# Tuning a nanobody against a DUF736 domain-containing protein

An arginine on a loop stood out in this site, ringed by polar and aromatic side chains from the binder. The target was a DUF736 domain-containing protein from Alphaproteobacteria, and the binder was a 125-residue nanobody. All structures and outcomes here were computed predictions, with no experimental check.

Target sequence: MKIGTFTKTDDGTFTGRIATLNLTADLIFQPAGDKTNDKAPDFRVVSANTNAECGAGWHEMSRNNKPYISVKIDDPSFAYPIWAALTRDDSGELSLYWDRPKAKRNDPSDTADQGETL

Starting nanobody: QVQLVESGGGVVQPGRSLRLSCAASGSISYIVDMGWYRQAPGKQRELVASIFVPDGYTNYADSVKGRFTISRDNSKNTMYLQMNSLKPEDTAVYYCYADAYSATSSGGYSKDTYWGQGTQVTVSS

Folding the sequences together gives this model.
Amino acid sequence: MKIGTFTKTDDGTFTGRIATLNLTADLIFQPAGDKTNDKAPDFRVVSANTNAECGAGWHEMSRNNKPYISVKIDDPSFAYPIWAALTRDDSGELSLYWDRPKAKRNDPSDTADQGETL
Amino acid sequence: QVQLVESGGGVVQPGRSLRLSCAASGSISYIVDMGWYRQAPGKQRELVASIFVPDGYTNYADSVKGRFTISRDNSKNTMYLQMNSLKPEDTAVYYCYADAYSATSSGGYSKDTYWGQGTQVTVSS
């Protein structure tokens, strides 16, 4: 499902909007600078309206040599983080795509990542 | 962990059809890429068909374009490979795969590749 449209700027920043039935957000994907390891994010995801950091992004490549950015976005109002892919569609437009996470019925183990207690 | 279970392989005559299935199960996972590889005796494993799950983009090896169709049933978390007009050179072990993100207990994420056990397809007269 396409949930947003973005534009890449000259400094490697992406700016755009998520617009779904109940979610509207202006976002900036800022380059995170030099990585300390392979798993460190390539991007910080920031709300354009509040300047709050709300996620991270990673450069990725599909098996078909299609480049994309894997994006995680989270908010206290979400039941689960949004995982999405930013990629160019056939028209050349940068689009953010989301698909519902998959689980089999009666799966006994789905440990969500939990914060430490204070 | 994601588990993949394949079915639908067998022995068929040239020009006939088979439908392979791959069912995914396990932990909640964000599957980003799914598809089929095959390996014939004495050859390297080769990509046959794939779906980039976010936008549904499909790709096929040149040798199977127009004959094979990859699809997903989102309601059953199952992927299919419809193989039409089968030829002797399609004889191989067929493997499904999935690339998936999973949350880690440490607050990170992991992208891993999962493989099915393989199913034999034999095309002979």

Numbering is sequential along each chain rather than by an antibody scheme. That arginine, target Arg63, met binder Asp33, Tyr37, Tyr97, Asp99 and Thr113. The nanobody's three binding loops, CDR1 to CDR3, also covered the target's strand aromatics Trp58, Tyr68, Trp83 and Tyr97. Every replacement was made in the binder, on the best design so far.

## Round 1: Tyr57→Asp

Tyr57→Asp in CDR2 was predicted to be favorable for binding and was kept. The tyrosine had only grazed target Asn64 and Lys66, whereas the aspartate hydrogen-bonded to the first and formed a salt bridge with the second. A compact carboxylate probably suited this amide and amine better than a bulky ring.

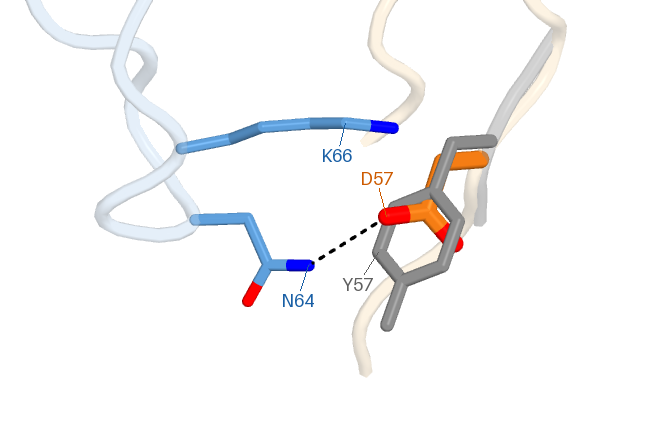
Tyr57→Asp, with the old side chain in gray, the new one in orange, and target Asn64 and Lys66 in blue. Each close-up shows one of several predicted models, with close polar atoms joined by dashes; some don't hold up in repeat predictions, and the text doesn't count them.

## Round 2: Lys111→Ala

On this prediction, Lys111→Ala made binding weaker, so the lysine stayed. It had formed a salt bridge from CDR3 to target Glu60, while alanine, short and uncharged, found no lasting contact. Binder Phe52 picked up packing against target Thr87, but that apparently did not repay the lost charge pair.

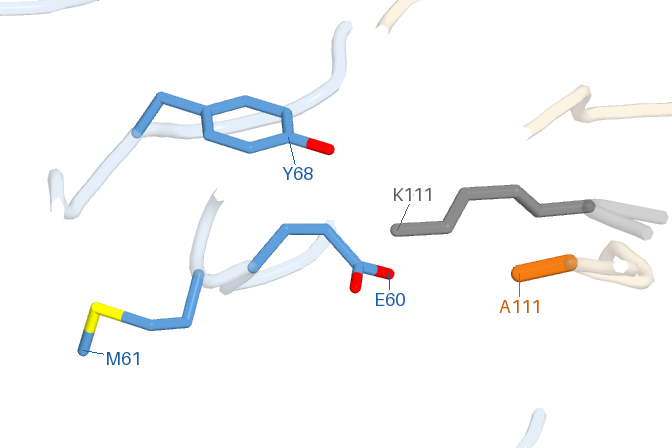
Lys111→Ala with target Glu60, Met61 and Tyr68.

## Round 3: Ile28→Asp + Val32→Ile + Asp55→Phe

As modelled, Ile28→Asp + Val32→Ile + Asp55→Phe rendered the binder less sticky toward the target, and the set was dropped. In CDR1, Asp28 gave up the isoleucine's packing against target Tyr80 and Pro101 and merely brushed Arg105, while Ile32 still rested on target Tyr68. In CDR2, Phe55 lay against target Lys66, Ala85, Thr87 and Tyr97 but lacked the aspartate's salt bridge to that lysine. Binder Asp33 also stopped packing against target Arg63. Any of these losses could have contributed.

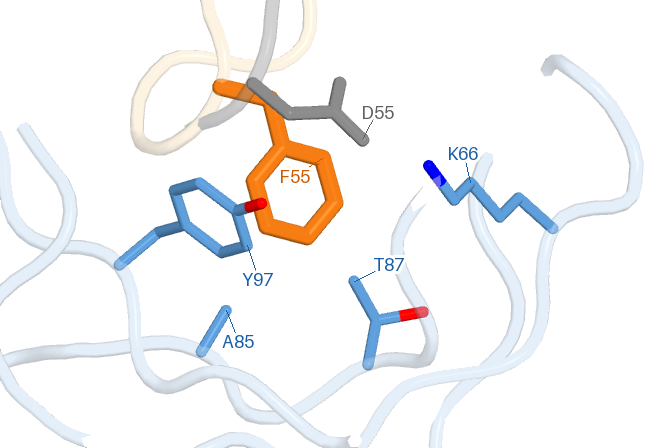
Asp55→Phe with target Lys66, Ala85, Thr87 and Tyr97.

## Round 4: Ile28→Phe + Asp33→Leu + Phe52→Tyr

The calculation placed Ile28→Phe + Asp33→Leu + Phe52→Tyr far below the best design so far, and none was kept. The binder could not be positioned reliably, leaving no new contacts to interpret. Beforehand, binder Ile28 had touched target Tyr80 and Pro101, binder Asp33 had hydrogen-bonded to the backbone of target Arg63, and binder Phe52 had covered target Ser62, Lys66 and Tyr68. A leucine side chain cannot make that hydrogen bond, though its share of the damage was not isolated.

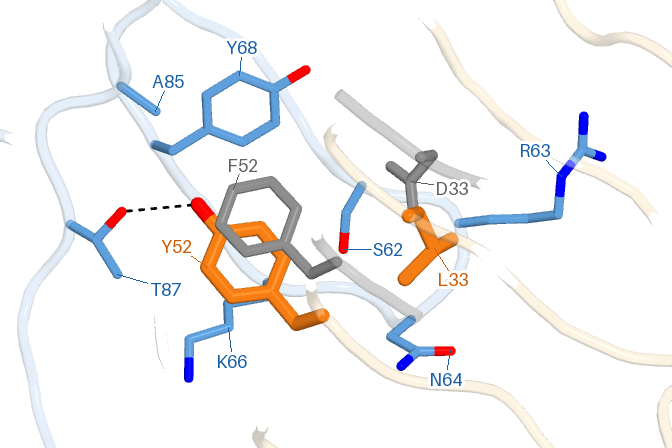
Phe52→Tyr and Asp33→Leu with target residues including Ser62, Arg63, Lys66 and Tyr68.

## Round 5: Tyr109→Thr

Following Tyr109→Thr, the target was expected to be bound about as well as before, and the replacement was not adopted. This CDR3 tyrosine had leaned on target Trp58 and hydrogen-bonded to Glu60. Threonine touched target Trp58 and Trp83, and binder Tyr101 took over the bond to target Glu60, which may have evened things out.

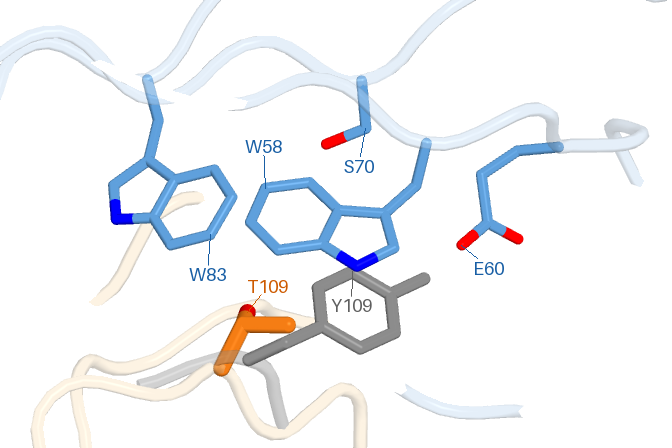
Tyr109→Thr with target Trp58, Glu60, Ser70 and Trp83.

## Round 6: Ser29→Asp

The Ser29→Asp variant was predicted to engage the target about as strongly as the best design so far, which stayed in place. This CDR1 position exchanged a backbone-to-backbone hydrogen bond with target Lys102 for a salt bridge with target Arg105. The new charge pair seemingly did no more than replace what was lost.

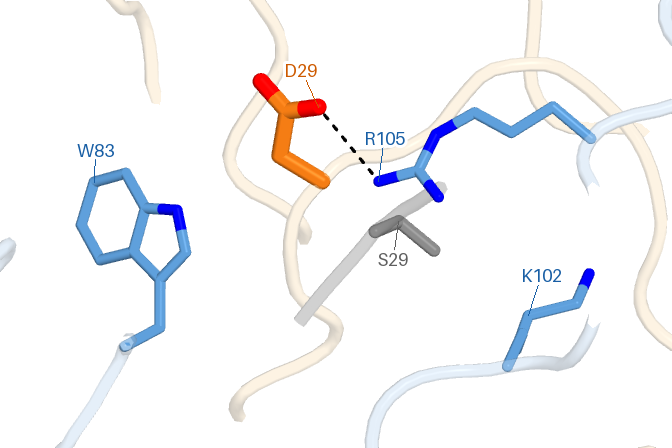
Ser29→Asp with target Trp83, Lys102 and Arg105.

## Round 7: Tyr109→Leu

Tyr109→Leu came out roughly neutral for computed binding and was set aside. Leucine lost the hydrogen bond to target Glu60 but nestled against that residue, Trp58 and Trp83, and its backbone bonded to that of target Lys39. Binder Asn59 and Asn77 gained hydrogen bonds to target Asn64 and the Lys102 backbone, respectively. The extra contacts brought no clear benefit, and the tyrosine ring again looked dispensable.

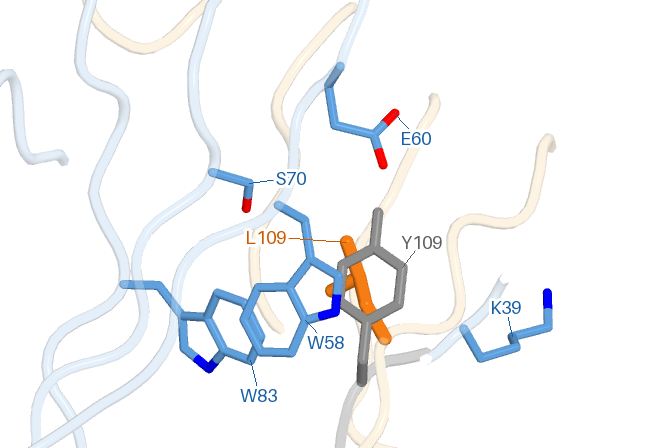
Tyr109→Leu with target Lys39, Trp58, Glu60 and Trp83.

## Round 8: Gly108→Tyr

According to the prediction, Gly108→Tyr strengthened binding, and it was carried forward. The CDR3 glycine had scarcely reached target Lys72 and Trp83. Tyrosine laid its ring against target Pro41, Ala56 and Trp58, probably burying a nonpolar patch that glycine had no side chain to cover. Binder Tyr30 also gained packing against target Ile82.

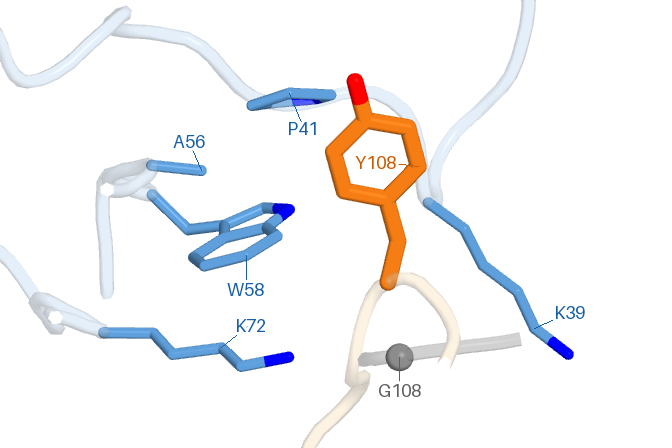
Gly108→Tyr with target Lys39, Pro41, Ala56, Trp58 and Lys72.

## Round 9: Tyr30→Ile

Tyr30→Ile left the modelled binder with a weaker grip, so the CDR1 tyrosine remained. Isoleucine still touched target Trp83 and Pro101, but lost the packing against Ile82 and the hydrogen bond to the Pro81 backbone. Binder Val53, Ala103 and Gly107 lost contacts too. The tyrosine's reach and hydroxyl likely offered something that hydrophobicity alone could not.

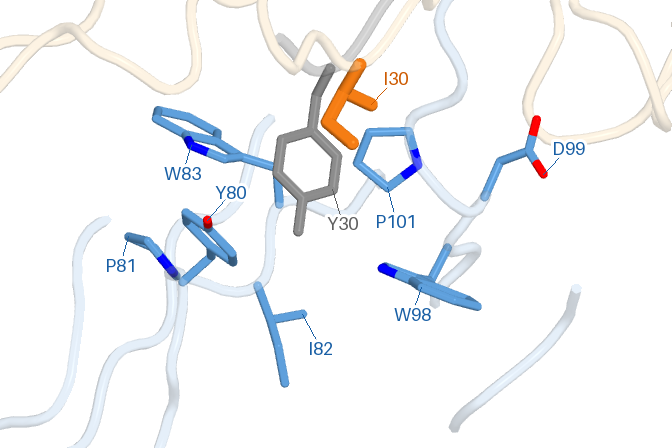
Tyr30→Ile with target residues including Pro81, Ile82, Trp83 and Pro101.

## Round 10: Phe52→His + Asp99→Ala + Ser110→Glu

Phe52→His + Asp99→Ala + Ser110→Glu ranked far below the best design so far in predicted binding and was discarded. The nanobody took a different pose. Its His52 hydrogen-bonded to target Arg63 and Tyr68, giving up the phenylalanine's packing against Ser62 and Lys66. In CDR3, Ala99 lost the salt bridge to target Arg63, while Glu110 reached target Asn37 and Lys39 from a previously idle position. Removing the arginine's charge partner was a plausible cause, but it was never tested alone.

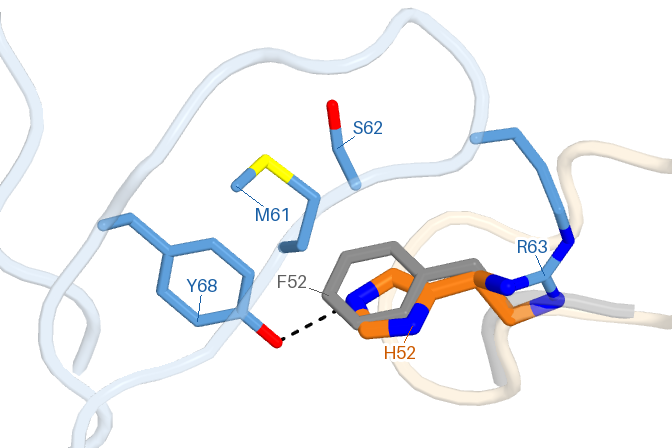
Phe52→His, with the old binder laid onto the new pose, beside target Met61, Ser62, Arg63 and Tyr68.

## Round 11: Ser110→Gln

After Ser110→Gln, the target was predicted to be held about as well as before, and serine was retained. Neither residue made a persistent contact with the target, so swapping one neutral polar side chain for another presumably changed little.

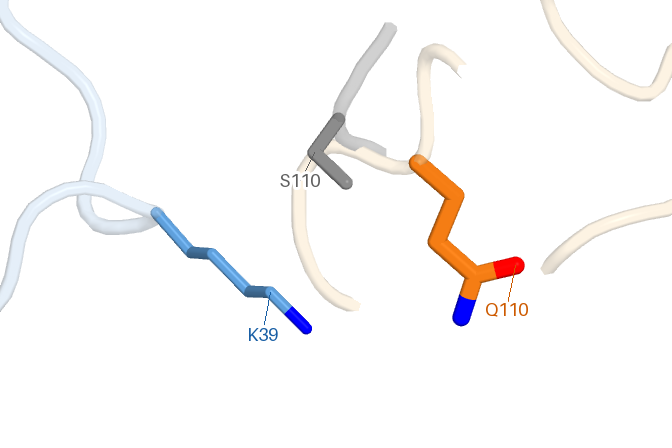
Ser110→Gln with target Lys39.

## Round 12: Tyr109→Glu

In the prediction, the Tyr109→Glu variant engaged the target more strongly than the best design so far and took its place. With Tyr108 now beside it, binder Tyr109 had only skimmed target Lys39 and Trp58. Glutamate packed against target Lys72 and Trp83 and formed a salt bridge with that lysine. Charge may have supplied what threonine and leucine lacked, although those were tried before Tyr108 arrived.

The pose also shifted. Binder Phe52 gained contact with target Ala85, binder Tyr101 with target Trp58, and binder Tyr108 with target Asn37. Meanwhile CDR1 lost Ile28's packing against target Pro101 and its hydrogen bonds to the target backbone at Pro81 and Lys102.

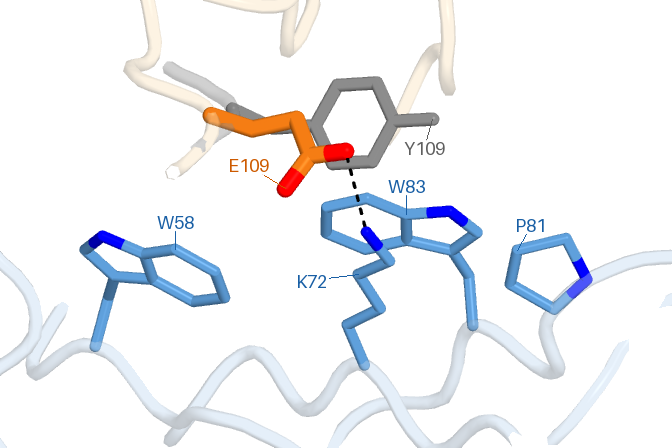
Tyr109→Glu with target Trp58, Lys72, Pro81 and Trp83.

## Round 13: Lys111→Val

The computed effect of Lys111→Val was strongly unfavorable for binding, and it was rejected. Lysine had packed and paired charges with target Glu60, and made a backbone hydrogen bond to target Lys39. With valine the binder sat in a different pose, where this position bonded backbone to backbone with target Arg105. Together with the alanine result, this suggested a need for a long, positive side chain.

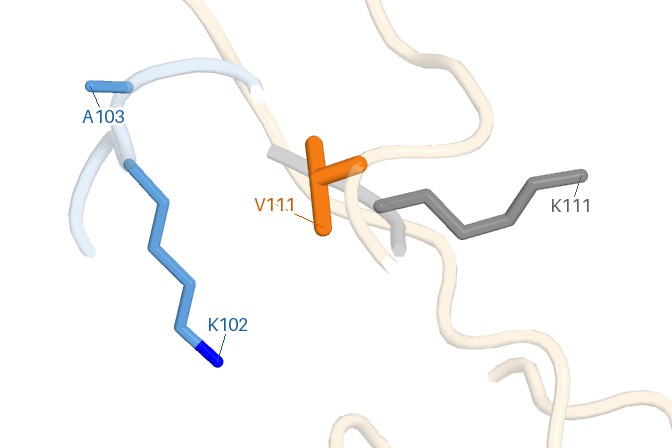
Lys111→Val, with the old binder laid onto the new pose, beside target Lys102 and Ala103.

## Round 14: Val32→Ser

Val32→Ser was predicted to weaken binding, so valine stayed. It had rested against target Tyr68, and serine made a hydrogen bond to that residue instead. Nonpolar contact was probably worth more here, since a hydroxyl must give up bonds to water before forming one at an interface.

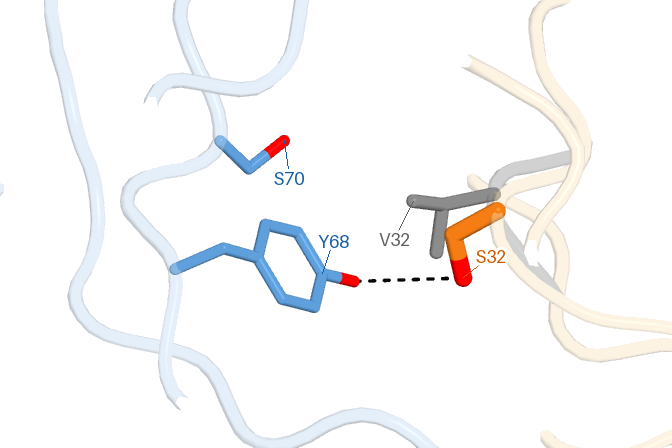
Val32→Ser with target Tyr68 and Ser70.

## Round 15: Ser29→Asn + Phe52→Tyr + Asp57→Tyr

As modelled, Ser29→Asn + Phe52→Tyr + Asp57→Tyr made the binder far less sticky, and the set was dropped. Binder Asn29 settled on target Trp83, which serine had only grazed. Binder Tyr52 hydrogen-bonded to target Thr87 and reached Asn64 and Lys66, but left Ala85. Binder Tyr57 also lay against target Asn64 and Lys66, where the aspartate by then had only a faint contact with Asn64.

The pose shifted, giving binder Tyr30 new contacts while CDR3 lost some with target Trp58, Asn37 and Lys39. Extra bulk in CDR2 may have levered CDR3 away, but no single replacement could be blamed.

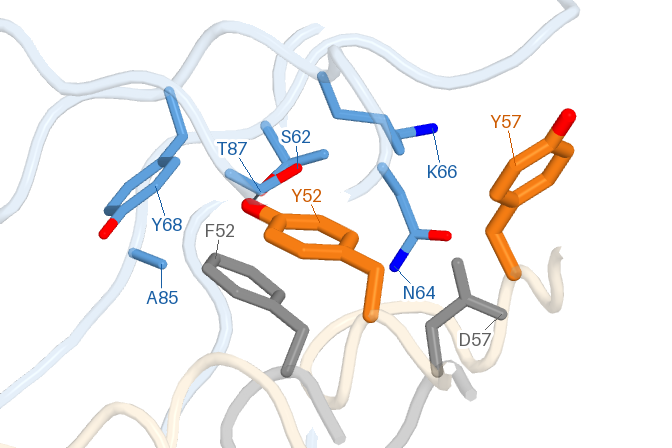
Phe52→Tyr and Asp57→Tyr with target residues including Asn64, Lys66, Ala85 and Thr87.

## Round 16: Asp33→Glu + Asp55→Asn + Ser102→Thr

The calculation put Asp33→Glu + Asp55→Asn + Ser102→Thr above the best design so far, and all three were kept. Binder Asp33 by then only packed against target Arg63, and the longer glutamate restored the hydrogen bond to its backbone. Binder Asn55 touched target Tyr97 as the aspartate had, and CDR3 position 102 made no lasting contact before or after. Glutamate's reach was a plausible explanation, though the three were never separated.

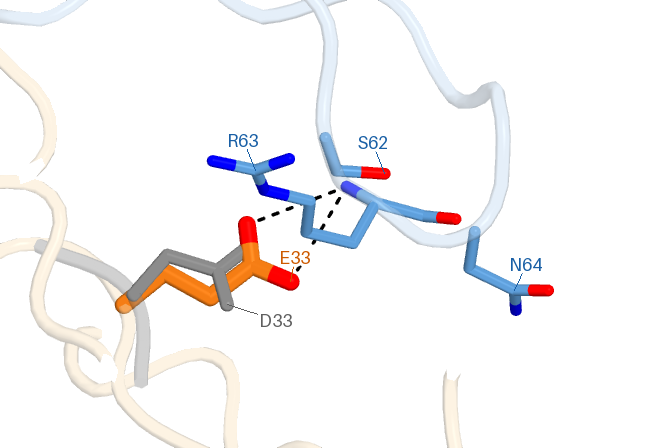
Asp33→Glu with target Ser62, Arg63 and Asn64.

## The resulting design

The round 16 design was the best overall, with a confidently modelled interface and far better predicted binding than the start. It carried Asp33→Glu + Asp55→Asn + Tyr57→Asp + Ser102→Thr + Gly108→Tyr + Tyr109→Glu.

Final nanobody: QVQLVESGGGVVQPGRSLRLSCAASGSISYIVEMGWYRQAPGKQRELVASIFVPNGDTNYADSVKGRFTISRDNSKNTMYLQMNSLKPEDTAVYYCYADAYTATSSGYESKDTYWGQGTQVTVSS

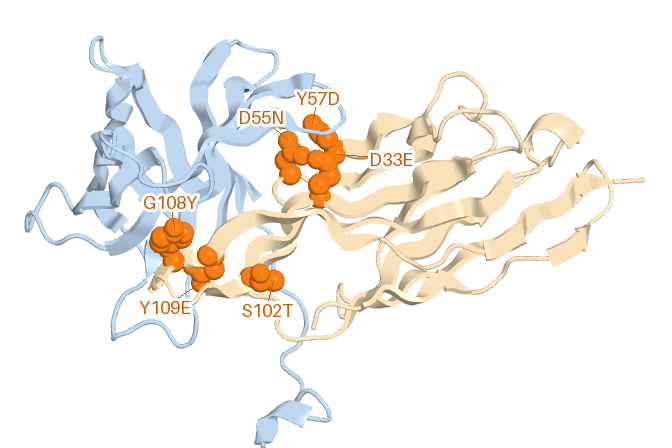
The whole final complex, with the target in pale blue, the binder in pale orange, and side chains that differ from the start as orange spheres.

## What this target wants from a binder

The predictions favored matched charges beside aromatic packing. In CDR3, that meant a long positive side chain at 111 for target Glu60, an acid at 109 for target Lys72, and an aromatic ring at 108 near target Pro41. In CDR1, they preferred nonpolar Val32 against target Tyr68 and aromatic Tyr30 against target Trp83. At binder position 57 they favored aspartate over tyrosine, although its early contacts later faded.

Other positions had less direct support. In the best model, binder Glu33, Tyr37, Tyr97, Asp99 and Thr113 surrounded target Arg63, binder Tyr101 spanned target Trp58, Ser70 and Trp83, and framework Arg72 paired with target Asp99. Binder Phe52 covered target Ser62, Tyr68 and Ala85, and every variant replacing it fared far worse, though always alongside other replacements.

The predictions argued against short nonpolar residues at binder position 111, serine at 32 and isoleucine at 30, and more tentatively against disturbing binder Phe52 or the acids around target Arg63. They did not reliably reward extra contacts, so each new one had to be weighed against whatever it displaced.